# Editing an antibody against Dixin

This site on Dixin, a protein from Protostomia, posed a mixed chemical problem. Its strands offered hydrophobic side chains to cover and backbone groups to pair with, while lysines and arginines lay around them. A binder had to shield the nonpolar surface from water while accommodating the charges beside it.

Target sequence, possibly a single domain: MERTSTCNNTDGTINKKEKRCSNASNEPFTKVIYFTDRTVTPFMSCINKRLGDVTLRDFKTLFDRPGNFRFHFKSHDPEYGLVKEEILNDDDSLPGVDGKIIAWVEEDLD

Starting antibody Fv: VH: QVQLVQSGAEVKKPGSSVKVSCKASGGTSDNYAISWVRQAPGQGLEWMGRIIPIIDMANYAQKFQGRVTITADKSTSTAYMELSSLRSEDTAVYYCARTDLGPPSIGGDGGMDVWGQGTAVTVSS VL: DIQMTQSPSSLSASVGDRVTITCRASQSIRRYLSWYQQKPGKAPKLLIYAASRLQSGVPSRFSGSGSGTDFTLTITSLQPEDFATYYCQQLSKLPLTFGQGTKVEIK

Predicted starting complex, target first:
Amino acid sequence: MERTSTCNNTDGTINKKEKRCSNASNEPFTKVIYFTDRTVTPFMSCINKRLGDVTLRDFKTLFDRPGNFRFHFKSHDPEYGLVKEEILNDDDSLPGVDGKIIAWVEEDLD
Amino acid sequence: QVQLVQSGAEVKKPGSSVKVSCKASGGTSDNYAISWVRQAPGQGLEWMGRIIPIIDMANYAQKFQGRVTITADKSTSTAYMELSSLRSEDTAVYYCARTDLGPPSIGGDGGMDVWGQGTAVTVSS
Amino acid sequence: DIQMTQSPSSLSASVGDRVTITCRASQSIRRYLSWYQQKPGKAPKLLIYAASRLQSGVPSRFSGSGSGTDFTLTITSLQPEDFATYYCQQLSKLPLTFGQGTKVEIK
């Protein structure tokens, strides 16, 4: 559990208090950094699962915004190095780099 | 209580480089971006670039691309800005400032909420 | 680059006055705008973020409004400590450009 010192509400959504990405217990968690179409400063949060267990469904629950989106994740490809990988299946585990999930969320205008 | 403490004033000759440090104290989080902003005498604020240490990402204003390097040492909670090929028009106070990275309801796209005290850099022959 | 234009460049006011400063962006920045106060020889201080959100520790006489391209900072009862220069900044696209500033002086 994070001990938060800030209550910044950034976009006019329903105000609910969220915790910073920290865990006071020994439970595993994964830091998630994500960019959207709307700003160049990324958001940071966490998911209370170890990296290998975090799925696209978990990320969508964290993101929790109405609309259609495409999700790309930073991934290390053994042949091509660092790439952005699109994940489509909610049950697929998410790739990480340096123990973190780094994502780009874009509105799907189709 | 996060505070940003910058290195002391410097006097430099044209053509040289300056490296300014910005140490964060009073916090243990790496949940922020550090921007560098300068202000020439009697002038307004000019954004130079930033670093997001947790993902090791730096971005620079085009005006400074090729002359500025922004780095961070997470083990010491210190960011650095190095400006090379100094000219007299680089005479300014250089500030570091942080932007909190959190979920949208807590932080993220807020302003620069903590500023260093500024480092005066004078470039003269 | 997104240009940020403040109006007026300077103004004179008395303690107790209502002061309004505007900031216009050259393209939509939605609500990604901050306001800062700067006194001579000091670092800027964040007043307002996300166009209208009051930073912790900032007096409630300060308020921000607007979205898209047109934004306003209002001080409802000017105090002696409010004589300073005010800057807006957009945080929508890199580089994170500032307005030119508005100097608020004692009349």
């Amino acid at each position: 559990m994070e001990r938060t010192s800030t209550c910044n509400n950034t976009d006019g959504t329903i105000n609910k208090k969220e915790k910073r990405c920290s865990n006071a217990s020994n439970e595993p968690f994964t830091k998630v950094i994500y960019f959207t179409d709307r700003t160049v400063t990324p958001f940071m949060s966490c998911i209370n699962k170890r990296l290998g267990d975090v799925t696209l469904r978990d990320f969508k629950t964290l993101f929790d915004r109405p609309g259609n989106f495409r999700f790309h994740f930073k991934s290390h490809d053994p042949e091509y190095g660092l790439v952005k990988e699109e994940i489509l299946n909610d049950d697929d585990s998410l790739p990480g780099v340096d123990g973190k999930i780094i994502a780009w969320v874009e509105e799907d205008l189709d | 209580q996060v505070q940003l403490v910058q290195s002391g004033a410097e006097v430099k000759k044209p053509g040289s480089s300056v490296k300014v440090s910005c140490k964060a104290s009073g916090g243990t989080s790496d949940n922020y971006a550090i921007s560098w902003v300068r202000q020439a005498p009697g002038q307004g604020l000019e954004w130079m670039g930033r670093i997001i240490p947790i993902i090791d990402m730096a971005n620079y204003a085009q005006k400074f691309q090729g002359r500025v390097t922004i780095t961070a040492d997470k083990s010491t909670s210190t960011a650095y800005m190095e400006l090379s090929s100094l000219r007299s028009e680089d005479t300014a106070v250089y500030y570091c400032a942080r932007t909190d990275l959190g979920p949208p309801s807590i932080g993220g796209d807020g302003g620069m909420d903590v500023w260093g005290q500024g480092t005066a850099v004078t470039v003269s022959s | 680059d997104i240009q940020m234009t403040q109006s007026p460049s300077s103004l004179s006011a008395s303690v107790g006055d209502r002061v309004t400063i505007t900031c216009r962006a050259s393209q939509s920045i939605r609500r990604y705008l901050s306001w800062y106060q700067q006194k001579p020889g000091k670092a800027p201080k964040l007043l307002i973020y996300a166009a209208s959100r009051l930073q912790s520790g900032v007096p409630s006489r300060f308020s921000g409004s607007g979205s898209g391209t047109d934004f306003t900072l209002t001080i409802t009862s000017l105090q002696p400590e409010d004589f300073a220069t005010y800057y807006c900044q957009q945080l929508s696209k890199l580089p994170l450009t500032f307005g030119q500033g508005t100097k608020v002086e004692i009349k």

Numbering runs sequentially along each chain and follows no antibody scheme. The structures and outcomes described here were all computed, and none was measured.

In the starting model, heavy-chain CDR-H2 covered target I33, F35 and P42, while CDR-H3 ran past target F43 and M44 and reached E18 to R20. The light chain met the target loop from R38 to V40.

1. The first edit was heavy-chain P103D, at a CDR-H3 proline that lay against target E18. Its predicted consequence was stronger binding, and it was carried forward. The pose shifted, placing the aspartate against target R20. Heavy-chain D100 moved its salt bridge from target R20 to K17, and the backbone of heavy-chain G102 gained hydrogen bonds to target R20 and P42. An acid probably suited this basic patch, and removing the proline ring may have let the loop settle.

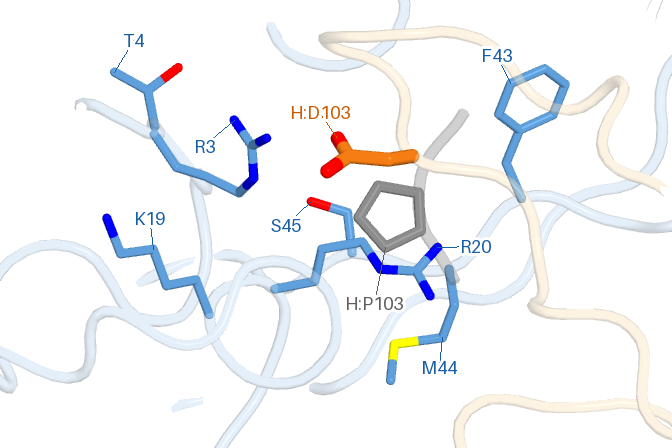
Heavy-chain P103D near target K19, R20 and M44, with the old side chain gray, the new one orange and target residues blue. The close-ups each come from a single predicted structure, whose polar contacts are dashed; the text counts only contacts that most of the models share.

2. Light-chain L94M replaced a CDR-L3 leucine resting on target V40. Against the best design so far, this variant lost on predicted affinity. Methionine still reached V40, but the pose moved and CDR-H3 lost contacts with target K17 and R20. The branched leucine may have positioned the binder better than a longer, more flexible chain did.

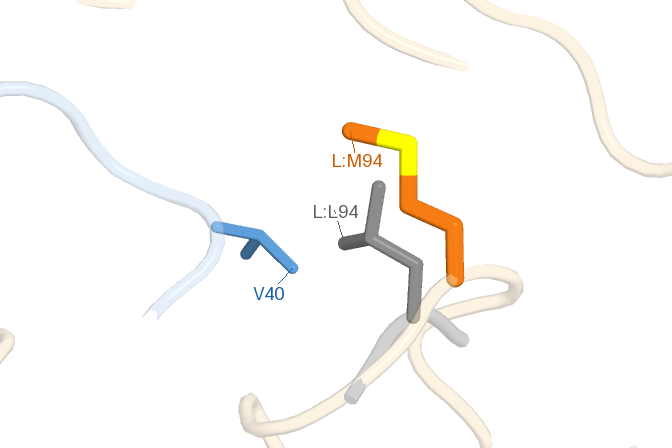
Light-chain L94M beside target V40.

3. Heavy-chain D30S + light-chain S92D changed a CDR-H1 aspartate salt-bridged to target K31 and a CDR-L3 serine that grazed target R38, T39 and V40. The pair was expected to lower affinity greatly. The K31 bridge disappeared, the new aspartate formed none with R38, and the shifted CDR-H3 lost bonds to target K17, R20 and M44. Either removing a paired charge or adding an unpaired one could have been responsible.

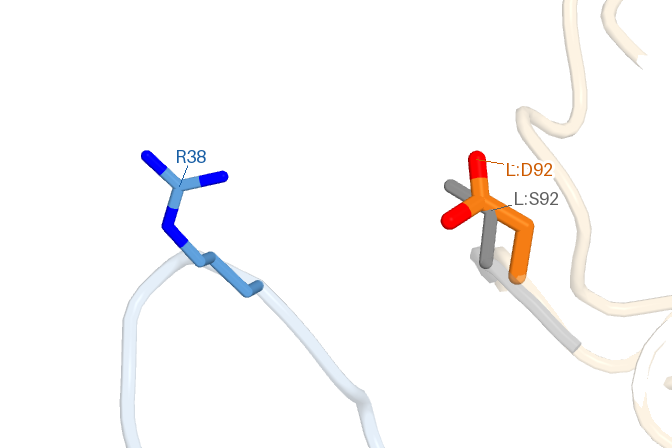
Light-chain S92D beside target R38.

4. Heavy-chain G107H put a ring on a CDR-H3 glycine that only brushed target F43. The modelled consequence was much weaker binding. Histidine settled against F43, but in the new pose heavy-chain G102 lost its backbone pairing with target P42 and M44, and the salt bridge to target K17 broke. Glycine probably allowed a close approach or a loop shape that the added contact could not replace.

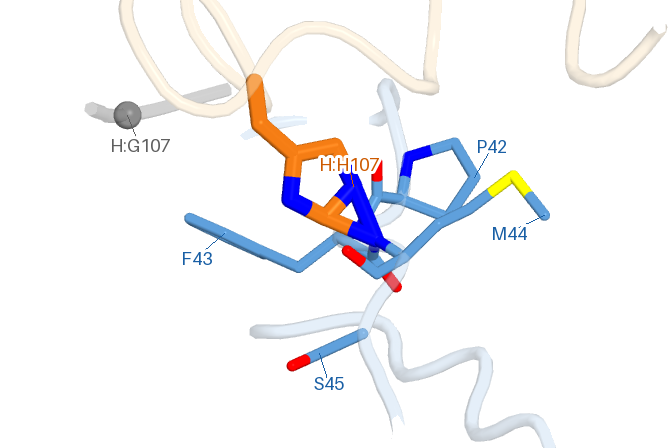
Heavy-chain G107H near target P42 to S45, with the old binder laid onto the new pose.

5. Light-chain R30W + L91M altered a CDR-L1 arginine pressed against the like-charged target R38 and a CDR-L3 leucine whose backbone bonded to target T39. The variant beat the best design so far on predicted affinity, and both edits were kept. Tryptophan lay against R38, while methionine retained the T39 bond and added backbone pairing with target V40. Light-chain S92 gained a hydrogen bond to the R38 backbone, although the shift cost the salt bridges to target K17 and K31. Replacing charge repulsion with an aromatic face plausibly helped, but neither edit was tested alone.

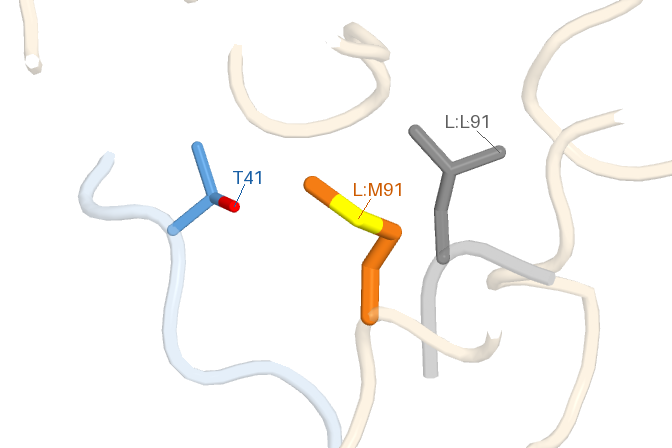
Light-chain L91M beside target T41.

6. Heavy-chain T99E lengthened a CDR-H3 residue that scarcely reached target T41. It was expected to leave affinity about the same and was not kept. Glutamate hydrogen-bonded to T41, and heavy-chain G102 paired with the target backbone at P42 and M44 as the pose adjusted. The cost of drawing a carboxylate out of water may have cancelled these gains.

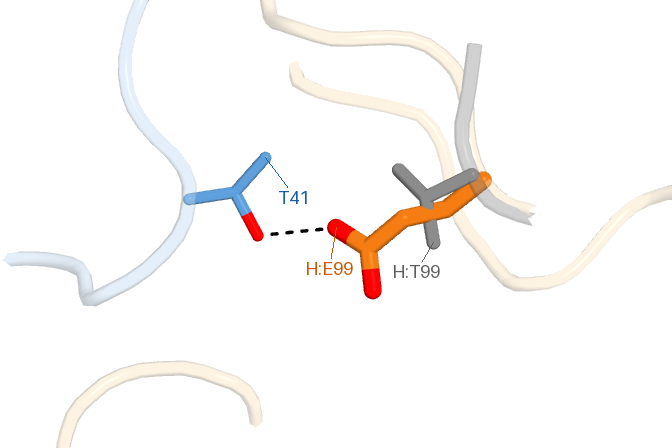
Heavy-chain T99E beside target T41, with the old binder laid onto the new pose.

7. Light-chain W30R + S92D replaced the tryptophan lying on target R38 and the serine bonded to that residue's backbone. The predicted result was weakened binding. The restored arginine bonded to the R38 backbone, but the aspartate did not, and light-chain contacts with target T39 were lost as the binder moved. Both renewed repulsion and loss of the serine hydroxyl were plausible causes, so this step did not isolate the value of tryptophan.

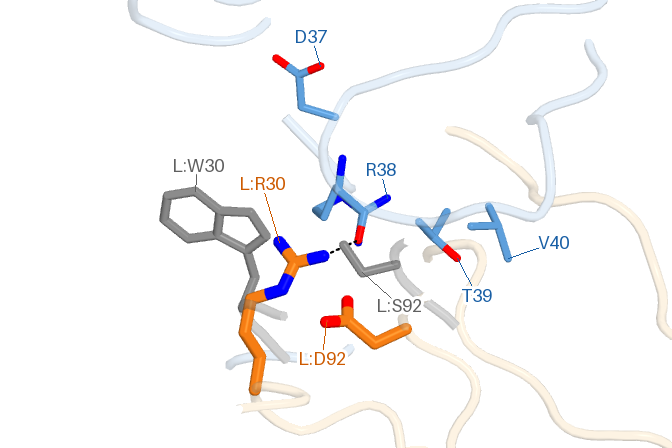
Light-chain W30R + S92D along target D37 to V40.

8. Heavy-chain I54E introduced an acid at a CDR-H2 position lying against target K31 and K100. It tied with the best design so far on computed affinity and was set aside. Glutamate formed salt bridges with both lysines and touched target M44. Ion pairs must repay the hydration their charges give up, and here they seem only to have matched the packing of isoleucine.

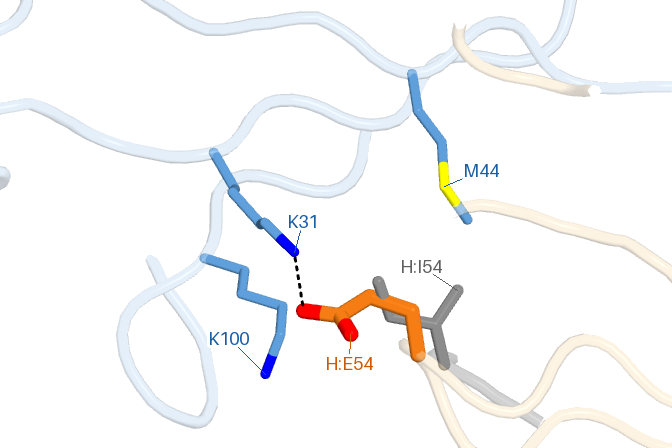
Heavy-chain I54E among target K31, M44 and K100.

9. Light-chain R53N changed a CDR-L2 arginine with no lasting target contact. Affinity was expected to stay essentially intact, and the edit was not adopted. Asparagine likewise stayed clear of the target, although light-chain L96 came to rest on target V40. The edited position was probably too remote to matter much.

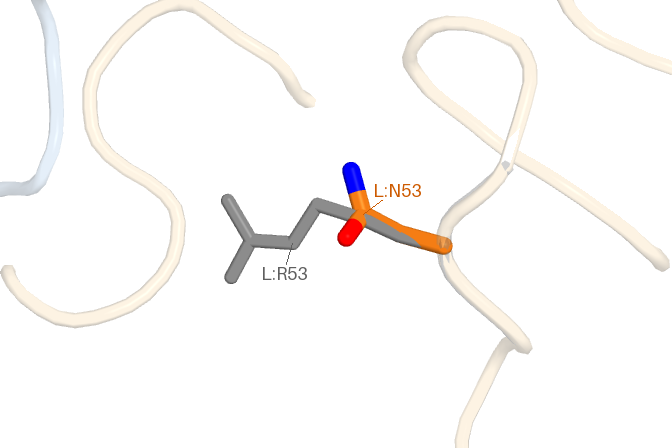
Light-chain R53N, with the old binder laid onto the new pose and no target residue near enough to draw.

10. Heavy-chain D103Y + G107V replaced an aspartate that by then only skimmed target R20 and the glycine near target F43. The computed consequence was weaker binding. In a shifted pose, tyrosine lay against target R20 and M44 and bonded to the C21 backbone. Valine found no stable partner, and heavy-chain L101 came away from M44. Losing the acid, the glycine or both apparently outweighed the new aromatic contacts.

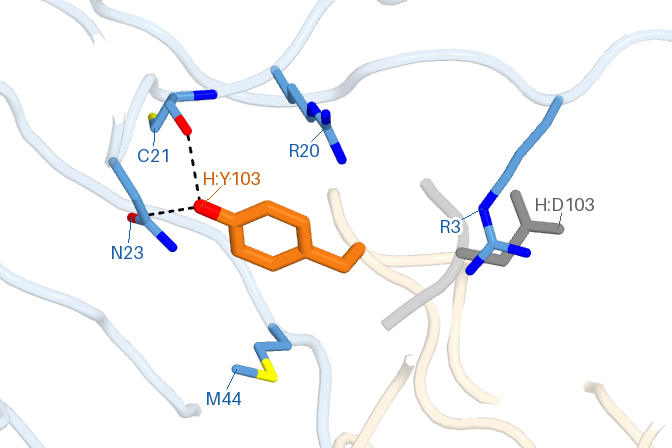
Heavy-chain D103Y near target R20, C21 and M44.

11. Heavy-chain R50I + G108M changed a CDR-H2 arginine that touched target V40 and bonded to its backbone, along with a CDR-H3 glycine loosely adjoining target T39 and T41 to F43. The variant fell far behind the best design so far in predicted affinity. Isoleucine made no steady contact and methionine merely brushed F43, although the altered pose let heavy-chain G102 pair with the target backbone. Loss of the arginine's reach and hydrogen bond was a likely cause, but the methionine could have contributed.

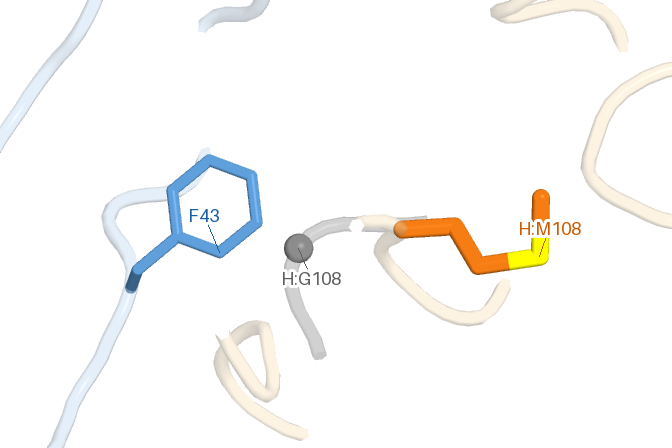
Heavy-chain G108M beside target F43, with the old binder laid onto the new pose.

12. Heavy-chain S105D + G108L edited the same glycine and a CDR-H3 serine that then had no regular partner. The pair was expected to preserve affinity and was not retained. Aspartate grazed target C7, and leucine grazed F43. With the pose shifted, heavy-chain G102 paired with target P42 and M44, and heavy-chain P104 met F43. Position 108 could evidently accept bulk in this setting, which strengthened the suspicion of R50I in step 11.

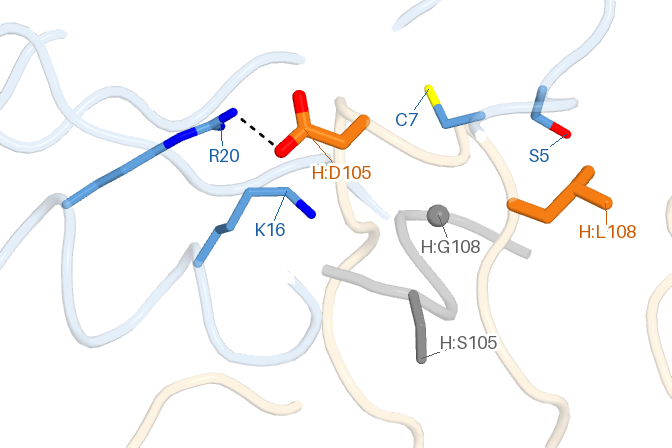
Heavy-chain S105D + G108L near target C7, K16 and R20, with the old binder laid onto the new pose.

13. Light-chain Y32V shortened a CDR-L1 residue that lay across target R38 and T39. The predicted consequence was strengthened binding, and the edit was carried forward. Valine kept only the T39 contact, but the binder resettled so that heavy-chain I52 met target F35 and heavy-chain D100 regained its salt bridge with target K17. Removing the large ring probably let the heavy chain seat better.

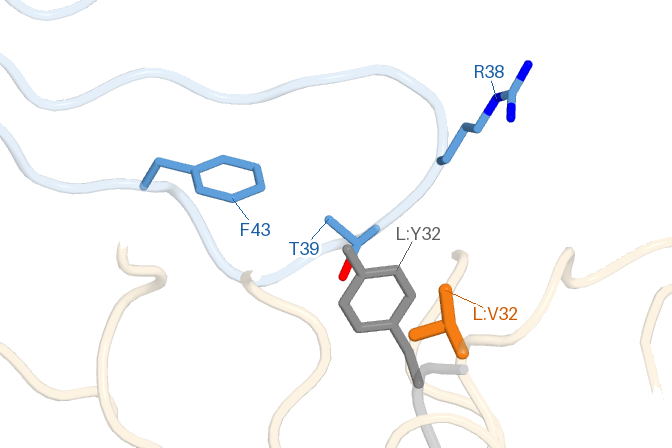
Light-chain Y32V near target R38, T39 and F43.

14. Heavy-chain G108A + light-chain L96V changed the glycine skirting target T39, T41 and F43 and a CDR-L3 leucine resting on target V40. The variant drew level with the best design so far on modelled affinity and was not kept. Alanine had no persistent contact, valine hardly reached V40, and the salt bridges to target K17 and R20 disappeared, while heavy-chain P104 gained contact with target M44. These contacts did not readily explain the tie.

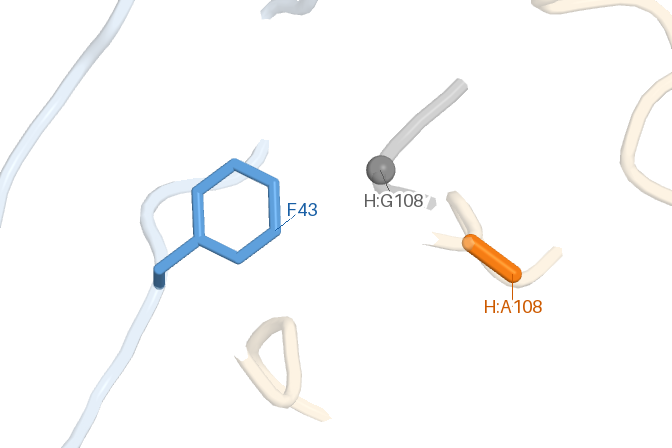
Heavy-chain G108A beside target F43.

15. Heavy-chain G102R + P104F replaced a glycine whose backbone bonded to target R20, P42 and M44 and a proline lying on target F43 and S45. The pair was expected to leave affinity roughly unchanged and was set aside. In the new pose, arginine lay against M44 and phenylalanine against target E18. Heavy-chain L101 took over backbone pairing with M44, and heavy-chain D103 bonded to target Y34. This alternative arrangement may have offset the losses, which included contacts with target K17 and F35.

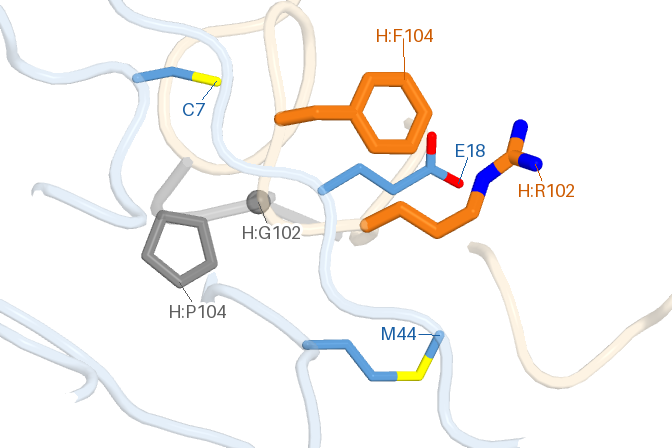
Heavy-chain G102R + P104F near target C7, E18 and M44, with the old binder laid onto the new pose.

16. Heavy-chain I54K introduced a base where isoleucine touched target K31 and K100. The predicted result was weaker binding. Lysine contacted target M44 and K100 but brought its charge close to K31, and CDR-H3 lost bonds to target K17 and R20. Since glutamate had been tolerated here on an earlier design, repulsion was a likelier cause than polarity itself.

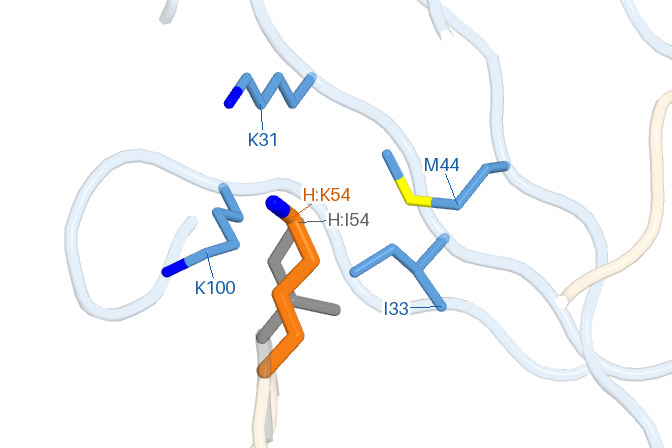
Heavy-chain I54K among target K31, I33, M44 and K100.

17. Heavy-chain G107A + light-chain L94V altered the glycine brushing target F43 and a leucine covering target V40. Against the best design so far, the variant lost on predicted affinity. Alanine still only grazed F43, valine largely withdrew from V40, and the shifted heavy chain lost contacts with target K17 and K31. Both positions had fared poorly when edited alone, so either could have contributed.

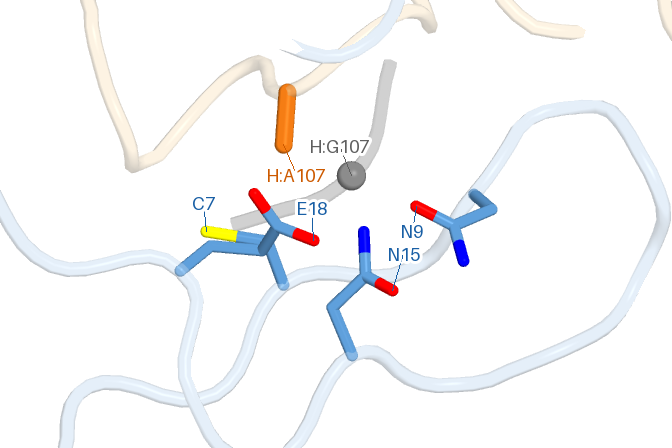
Heavy-chain G107A near target C7, N9, N15 and E18, with the old binder laid onto the new pose.

The best design overall came from step 13 and carried heavy-chain P103D with light-chain R30W + Y32V + L91M. Its predicted binding was far better than that of the starting design, and its interface was modelled with confidence.

Final design: VH: QVQLVQSGAEVKKPGSSVKVSCKASGGTSDNYAISWVRQAPGQGLEWMGRIIPIIDMANYAQKFQGRVTITADKSTSTAYMELSSLRSEDTAVYYCARTDLGDPSIGGDGGMDVWGQGTAVTVSS VL: DIQMTQSPSSLSASVGDRVTITCRASQSIWRVLSWYQQKPGKAPKLLIYAASRLQSGVPSRFSGSGSGTDFTLTITSLQPEDFATYYCQQMSKLPLTFGQGTKVEIK

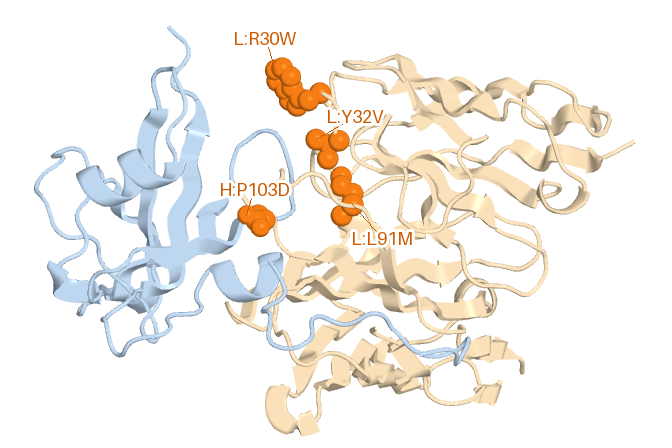
The whole final complex, with the target pale blue, the binder pale orange and side chains that differ from the start as orange spheres.

On the heavy chain, the predictions favored hydrophobic cover from I52, I55 and M57 around target F35, with the long donor side chain of R50 reaching the backbone of target V40. Heavy-chain L101, G102 and P104 lined target P42 to S45 through packing and backbone pairing. The acids at heavy-chain 100 and 103 faced target K17 and R20, although their salt bridges were not indispensable.

On the light chain, the predictions favored tryptophan at 30 against target R38 in combination with methionine at 91, a compact valine at 32 beside target T39, a hydrogen-bonding serine at 92 and leucine at 94 on target V40.

They disfavored a positive charge at heavy-chain 54 and every variant that replaced heavy-chain G107 or light-chain L94. On the evidence of paired edits only, they also disfavored an acid at light-chain 92 and removal of heavy-chain R50. Added local contacts were often not enough, and the favored side chains appeared to be those that let both chains sit well on the target together.